# Side-chain recognition between a nanobody and Rv1608c

The target was the putative peroxiredoxin Rv1608c of Mycobacterium tuberculosis.

Target sequence: MKTGDTVADFELPDQTGTPRRLSVLLSDGPVVLFFYPAAMTPGCTKEACHFRDLAKEFAEVRASRVGISTDPVRKQAKFAEVRRFDYPLLSDAQGTVAAQFGVKRGLLGKLMPVKRTTFVIDTDRKVLDVISSEFSMDAHADKALATLRAIRSG

Starting nanobody, numbered sequentially along its chain: DVQLVESGGGLVQPGGSLRLSCAASGRITSSFVMGWFRQAPGKEREFIGAILLSNDFAYYALSEKGRFTISRDNSKNTLYLQMNSLRPEDTAVYYCAAVNLEDYDDDDEFEYWGQGTLVTVSS

Computed backbone of the complex, before any changes:
């Protein structure tokens, strides 16, 4: 999945068990979908907290923040509760959506089930940006926000 | 640039133990995965296991349950493979490999490879 590609619609439960469909999420504006390897780990916590702390900035560009991992709903719920996340964490327990986006790891999947990757998706399901970094935790939200700001000012 | 040099291979009797070393030089960062592979004559290269340098978490191929241990010495940039209860079928050239996870060229392909060290298990 790369910039300019169109994302097929999908539906996954969030941390409350509520089904979330991409097309419905996009009705409120662009979606920043960030894949993380494992809930409640230090790297994933830093990344997800940075997205949380930028809530006002993403609201200014009318974008939704949506986390996704292969963790079950119960683990996503605990993650969101402990860190007080104000956005959905989707459970892709079967890895089907991760495979659709091309971020499911093969050989190294037992170490890290998915590549740490963020997709900025416009309301027409077109990918506007792809941010890949396993260890620059702040880069995902910062670069996604920069892309959305550039589009609004243009 | 990264260079990998394996050592510690040799002849060992069945049931014995051997510890392989992989000295890494060049720009190795915490974003790397390092791992061990082996290739017996006439067979495909086989993944043994790998370790993520940022947290030292190791993963092993299921077929090697409990006989092989991967570890490293951070101060020396050295990866180890401890092999116990060796069997004749463990005879192979053992390779050290590394990949920077920040590189996105191909999924799970290791970019850097050593020349290998031969392990022979024979009575």
């Amino acid at each position: 999945m790369k910039t300019g590609d169109t994302v097929a619609d999908f539906e996954l439960p969030d941390q409350t068990g509520t089904p979330r469909r991409l097309s419905v999420l996009l009705s409120d504006g662009p979606v920043v979908l960030f894949f993380y390897p494992a809930a409640m780990t230090p790297g994933c916590t830093k990344e997800a907290c940075h997205f949380r702390d930028l809530a006002k900035e993403f609201a200014e560009v009318r974008a939704s923040r949506v986390g996704i991992s292969t963790d079950p709903v119960r683990k996503q719920a605990k993650f969101a509760e402990v860190r007080r996340f104000d956005y959905p964490l989707l459970s892709d327990a079967q890895g089907t959506v991760a495979a659709q986006f091309g971020v499911k790891r093969g050989l190294l999947g037992k170490l890290m089930p998915v590549k740490r990757t963020t997709f900025v998706i416009d309301t027409d399901r077109k990918v506007l940006d792809v941010i890949s970094s396993e260890f620059s935790m702040d880069a995902h939200a910062d670069k996604a926000l920069a892309t959305l700001r550039a589009i609004r000012s243009g | 640039d990264v260079q990998l040099v394996e050592s510690g291979g040799g002849l060992v009797q069945p049931g014995g133990s051997l510890r392989l070393s992989c000295a890494a030089s060049g720009r190795i960062t915490s974003s790397f995965v390092m791992g061990w592979f082996r290739q017996a004559p006439g067979k495909e290269r086989e993944f043994i296991g790998a370790i993520l340098l940022s947290n030292d978490f190791a993963y092993y191929a299921l077929s090697e349950k409990g006989r092989f241990t991967i570890s490293r010495d951070n101060s020396k940039n050295t990866l180890y493979l401890q092999m116990n209860s060796l069997r004749p079928e463990d005879t192979a050239v053992y390779y050290c490999a590394a990949v920077n996870l920040e590189d996105y060229d191909d999924d799970d392909e290791f970019e850097y490879w050593g020349q290998g060290t031969l392990v022979t298990v024979s009575s």

However plausible, the structures and binding effects described here were all predicted, and none was measured.

## 1. Val33 to Ala and Glu109 to Asp

According to the prediction, the candidate with Val33 to Ala in CDR1 and Glu109 to Asp in CDR3 bound better than the starting nanobody, which could not be placed reliably on the target. Binder Ala33 just grazed target Leu108, and binder Asp109 had no consistent partner. These sparse contacts did not explain the gain, and neither edit could be credited alone. The candidate became the template, the design on which further edits were made.

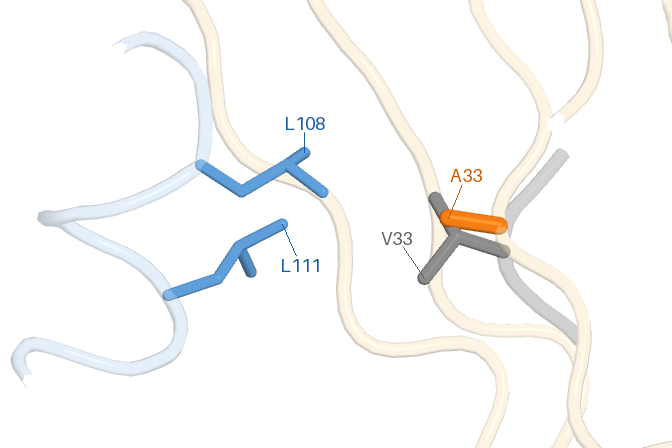
Val33 to Ala, with the old side chain in gray, the new one in orange, and target Leu108 and Leu111 in blue. Here and below, any dashes link polar atoms that lie close in one sampled model; the text counts only contacts that most of the models share.

## 2. Ser54 to Phe and Tyr104 to Pro

Ser54 to Phe in CDR2, made with Tyr104 to Pro in CDR3, seemed to help predicted binding. Like the serine before it, binder Phe54 lay against target Phe135, but it offered a broader, aromatic surface. Binder Tyr104 had rested on target Lys115, Arg116, Ser132 and Ser133 and hydrogen-bonded to Arg116 and Glu134, whereas proline made no lasting contact. The aromatic pairing may have outweighed those losses, or proline may have usefully stiffened the loop. Both edits entered the template.

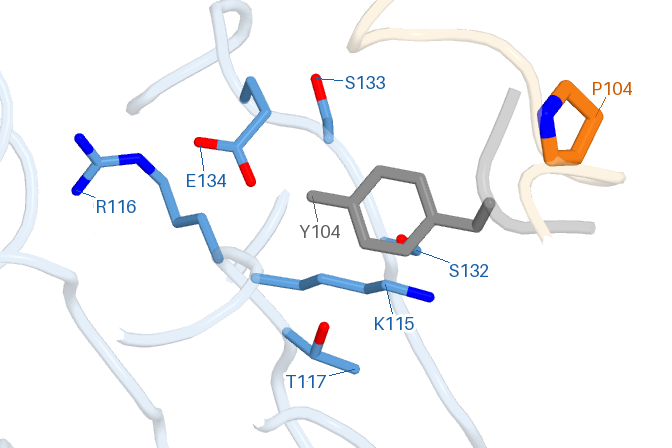
Tyr104 to Pro, with target residues including Lys115, Arg116, Ser132, Ser133 and Glu134.

## 3. Glu102 to Trp and Asp109 to Ala

Incorporating Glu102 to Trp and Asp109 to Ala, both in CDR3, was predicted to reduce affinity sharply. In the template, Glu102 hydrogen-bonded to target Ser133 and the backbone of Glu134 and Phe135, while binder Asp109 now bonded to the target backbone from Gly106 to Leu108. Carboxylates are good acceptors for backbone amides in loops, a role that neither new side chain could fill. This may explain why no credible binding mode emerged, and the template was kept.

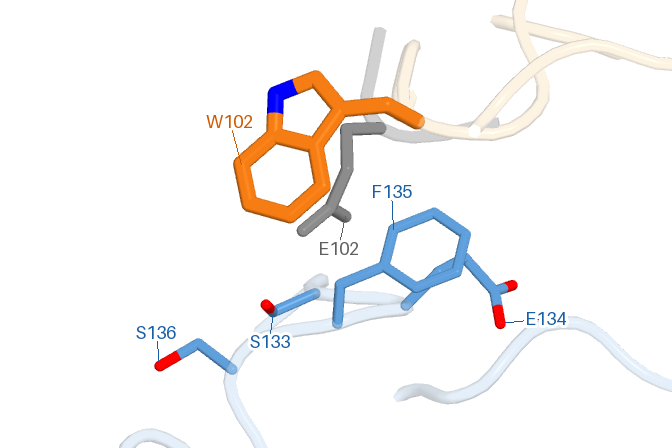
Glu102 to Trp, with target Ser133, Glu134, Phe135 and Ser136.

## 4. Leu52 to Ile and Tyr59 to Glu

The candidate carrying Leu52 to Ile and Tyr59 to Glu in CDR2 was computed to bind worse than the template. Either residue at binder position 52 touched Leu111 and Met112 of the target. Binder Tyr59 had leaned on the target's helical Lys110 and Leu111; glutamate kept those contacts, reached Leu108 and hydrogen-bonded to the backbone from Gly109 to Leu111.

Salt bridges also appeared elsewhere, but binder Phe37 lost target Leu107, and binder Leu101 lost target Phe135. The polar gains perhaps failed to repay the lost hydrophobic packing. Neither edit was retained.

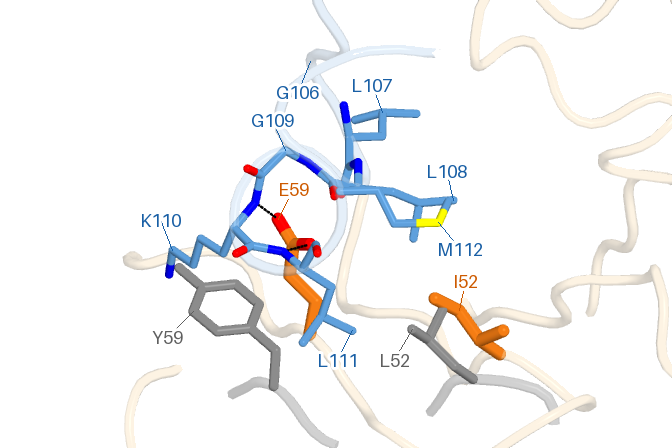
Tyr59 to Glu and Leu52 to Ile, with the target segment from Gly106 to Met112.

## 5. Leu101 to Tyr and Asp109 to Tyr

The CDR3 edits Leu101 to Tyr and Asp109 to Tyr appeared to hurt modelled binding severely. Binder Leu101 had fitted against target Met112, Glu134 and Phe135, and binder Asp109 had engaged the backbone around target Leu107. With the tyrosines, no dependable complex was obtained. Either ring may have been too bulky for its site, or the missing carboxylate may have mattered. The template stood.

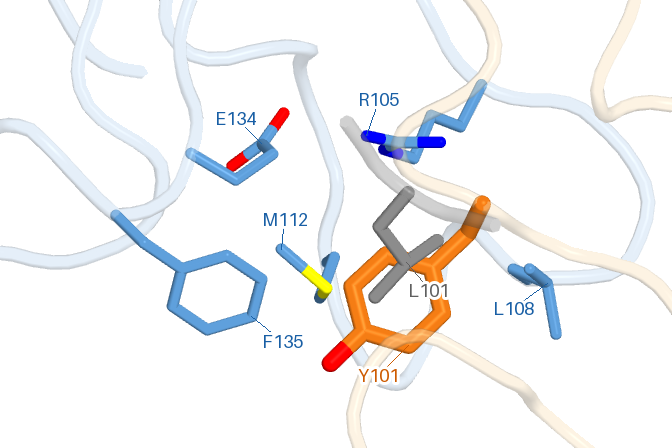
Leu101 to Tyr, with target Arg105, Leu108, Met112, Glu134 and Phe135.

## 6. Leu101 to Val

Introducing Leu101 to Val alone lowered the predicted affinity. Valine still touched target Met112 and Phe135, and its backbone bonded to target Arg105, but it no longer reached Glu134. Binder Asp108 gained a salt bridge to target Arg105, while binder Glu102 lost its hydrogen bond to target Ser133. The shorter side chain probably filled the site less well, and leucine stayed.

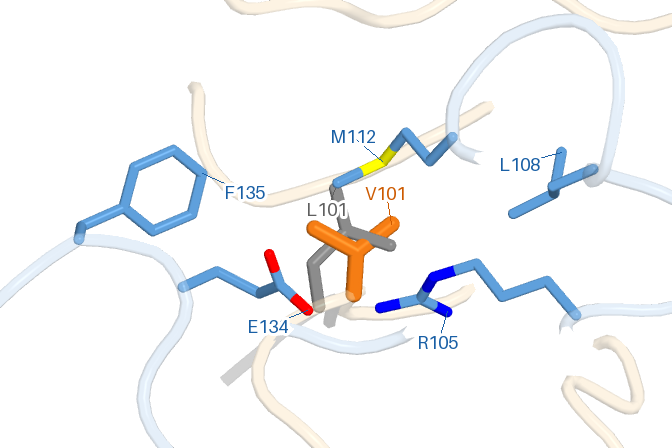
Leu101 to Val, shown with target Arg105, Leu108, Met112, Glu134 and Phe135.

## 7. Ser31 to Leu and Phe54 to Met

In the prediction, the candidate with Ser31 to Leu in CDR1 and Phe54 to Met in CDR2 bound far worse than the template. Both original residues contacted target Phe135, and the edited nanobody found no convincing orientation. Leucine may have crowded that ring, or flexible methionine may have matched it less well than a flat aromatic partner. Both edits were dropped.

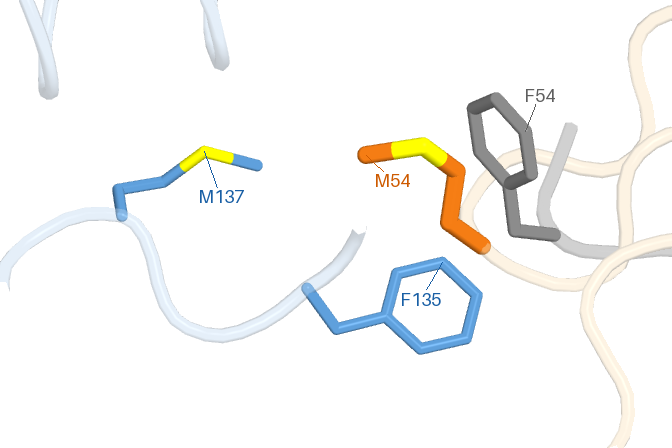
Phe54 to Met, with target Phe135 and Met137.

## 8. Leu101 to Ile

Leu101 to Ile seemed to make little difference to predicted binding. Like valine, isoleucine touched target Met112 and Phe135 and bonded through its backbone to Arg105. Binder Asp107 and Asp108 gained salt bridges to target Lys115 and Arg105, respectively, but binder Glu102 lost hydrogen bonds to target Ser133 and Phe135. Since isoleucine shares valine's branching and leucine's size, the comparison suggested that nonpolar volume mattered here. The template kept Leu101.

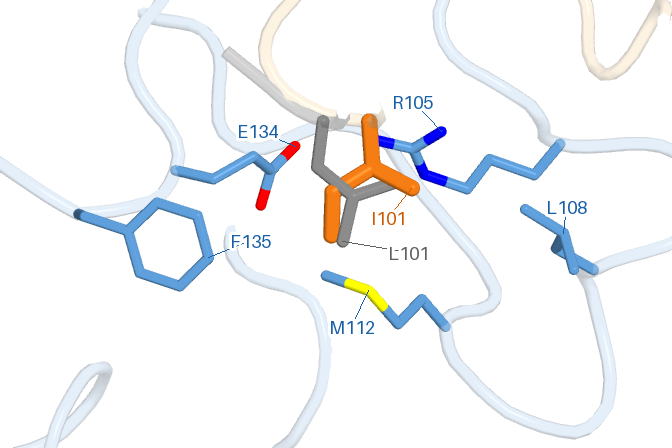
Leu101 to Ile, alongside target Arg105, Leu108, Met112, Glu134 and Phe135.

## 9. Leu52 to Ile

Incorporating Leu52 to Ile by itself caused a large fall in computed affinity. Contact with target Leu111 and Met112 persisted, yet binder Phe110 came away from target Leu107. Branching nearer the backbone may have shifted the fit, although the contacts hardly explained so large a penalty. The milder loss in candidate 4 implied that Tyr59 to Glu had partly compensated for this edit. The template was unchanged.

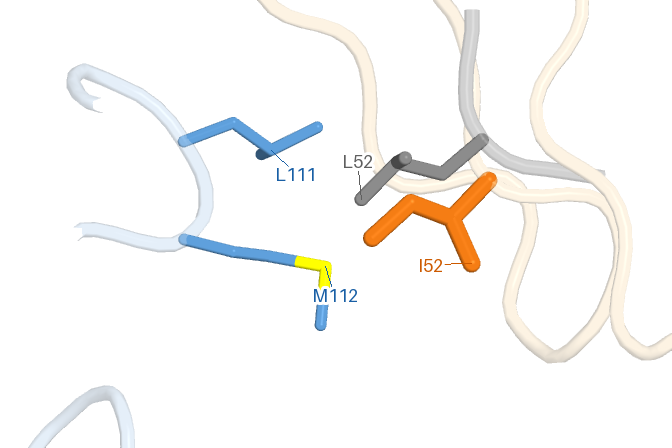
Leu52 to Ile, with target Leu111 and Met112.

## 10. Ser31 to Leu and Glu102 to Asp

The candidate combining Ser31 to Leu with Glu102 to Asp was predicted to bind much more weakly than the template. It could not be positioned with any certainty, and it was set aside. Aspartate retained the charge but, being one methylene shorter, may have lacked glutamate's reach toward target Ser133, Glu134 and Phe135. Binder Leu31, also present in candidate 7, could equally have been responsible.

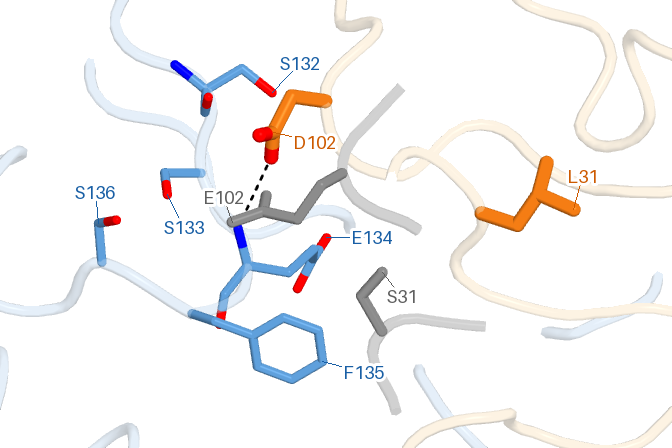
Glu102 to Asp and Ser31 to Leu, with the target segment from Ser132 to Ser136.

## 11. Phe57 to Arg

The CDR2 edit Phe57 to Arg appeared to improve modelled binding. Phenylalanine had only brushed target Leu111, whereas arginine settled against it. Although charged at its tip, arginine has a flexible hydrocarbon stem, which probably followed the leucine surface more closely than a rigid ring could. This candidate became the template.

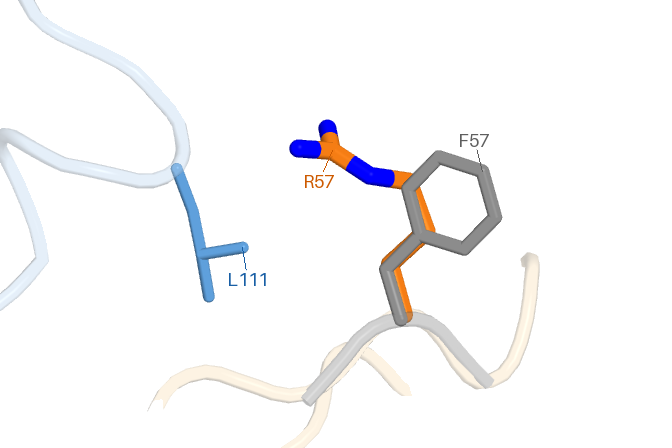
Phe57 to Arg, with target Leu111.

## 12. Ser31 to Leu and Glu102 to Asp with Arg57 present

Adding Ser31 to Leu and Glu102 to Asp to the new template greatly reduced the expected affinity. This time the complex could be examined. Binder Leu31 lost the contact that serine had made with target Phe135. Binder Asp102 touched target Ser132 and Ser133 and still bonded to the Glu134 backbone, but the hydrogen bonds to Ser133 and Phe135 were gone.

Elsewhere, binder Phe32 gained contacts and binder Ala33 lost target Leu108. Both edited positions had released target Phe135, a plausible reason for the decline, and neither edit was adopted.

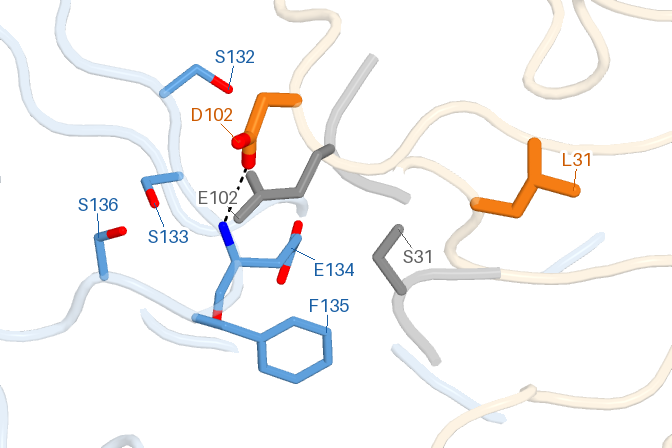
Glu102 to Asp and Ser31 to Leu, with target Ser132, Ser133, Glu134, Phe135 and Ser136.

## 13. Asp106 to Glu and Asp109 to Thr

According to the prediction, the candidate with Asp106 to Glu and Asp109 to Thr in CDR3 bound about as well as the template. Either acid at binder position 106 formed a salt bridge with target Arg105 and bonded through its own backbone to target Lys115. Binder Asp109 had no persistent contact in this model of the template, and threonine made none either. Preserved chemistry probably accounted for the even result, despite some packing changes elsewhere. The template was retained.

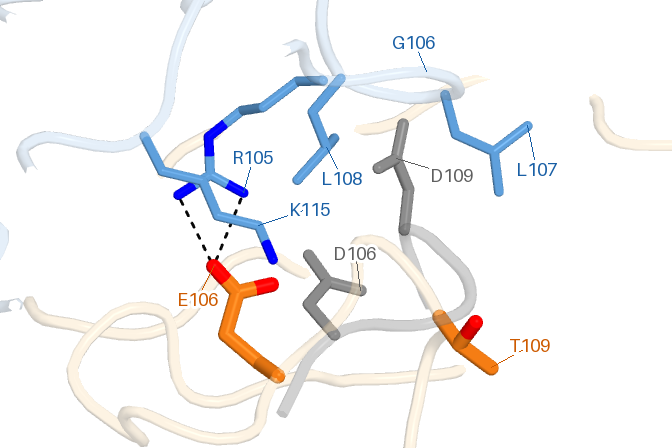
Asp106 to Glu and Asp109 to Thr, with target Arg105, Gly106, Leu107, Leu108 and Lys115.

## 14. Pro104 to Glu

Pro104 to Glu in CDR3 seemed to help predicted binding slightly. Proline had scarcely reached target Ser132, while glutamate formed a salt bridge with target Arg105. The new carboxylate also lay near target Glu134, and repulsion between them may have limited the benefit. The edit was carried forward.

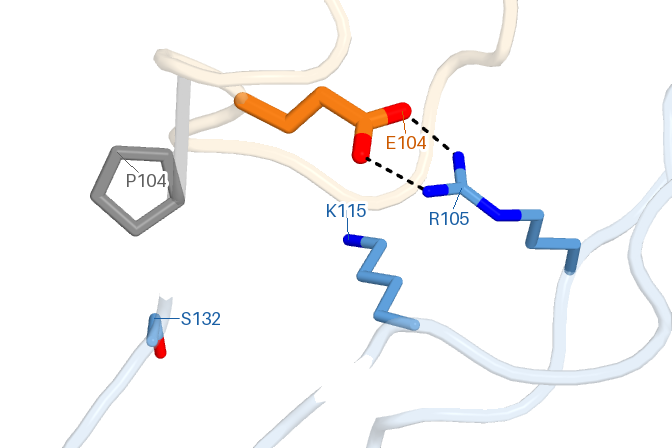
Pro104 to Glu, with target Arg105, Lys115 and Ser132.

## The resulting design and the target's preferences

Candidate 14 was the best overall, differing from the start by Val33 to Ala, Ser54 to Phe, Phe57 to Arg, Tyr104 to Glu and Glu109 to Asp. It was predicted to bind far better than the starting nanobody, with moderate confidence in the interface.

Final sequence: DVQLVESGGGLVQPGGSLRLSCAASGRITSSFAMGWFRQAPGKEREFIGAILLFNDRAYYALSEKGRFTISRDNSKNTLYLQMNSLRPEDTAVYYCAAVNLEDEDDDDDFEYWGQGTLVTVSS

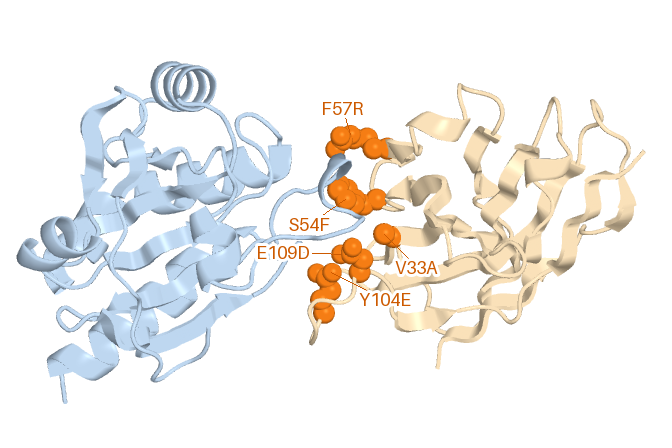
The whole final complex, with the target in pale blue, the binder in pale orange and the side chains that differ from the start as orange spheres.

The predictions favored largely hydrophobic cover for the target stretch from Leu107 to Met112. Binder Phe37, Phe47 and Phe110 met target Leu107, and the binder's small Ala33 met target Leu108. Binder Leu52, Arg57 and Tyr59 gathered around target Leu111, with arginine also bonding to its backbone in the final model.

Around target Phe135, the preferred binder had a small Ser31, an aromatic Phe54, a leucine-sized aliphatic residue at 101, and Glu102 to hydrogen-bond with the loop. Acids at binder positions 104 and 106 suited the region of target Arg105 and Lys115. Binder Asp109 reached the target backbone only in some models, and threonine was tolerated there alongside Glu106.

The predictions disfavored isoleucine at binder position 52 and valine at 101. On the less specific evidence of paired edits, they also argued against leucine at 31, large aromatics at 101, 102 or 109, and a shorter acid at 102. Extra salt bridges gave no predicted advantage where existing packing or the hydrogen bonds of binder Glu102 were lost.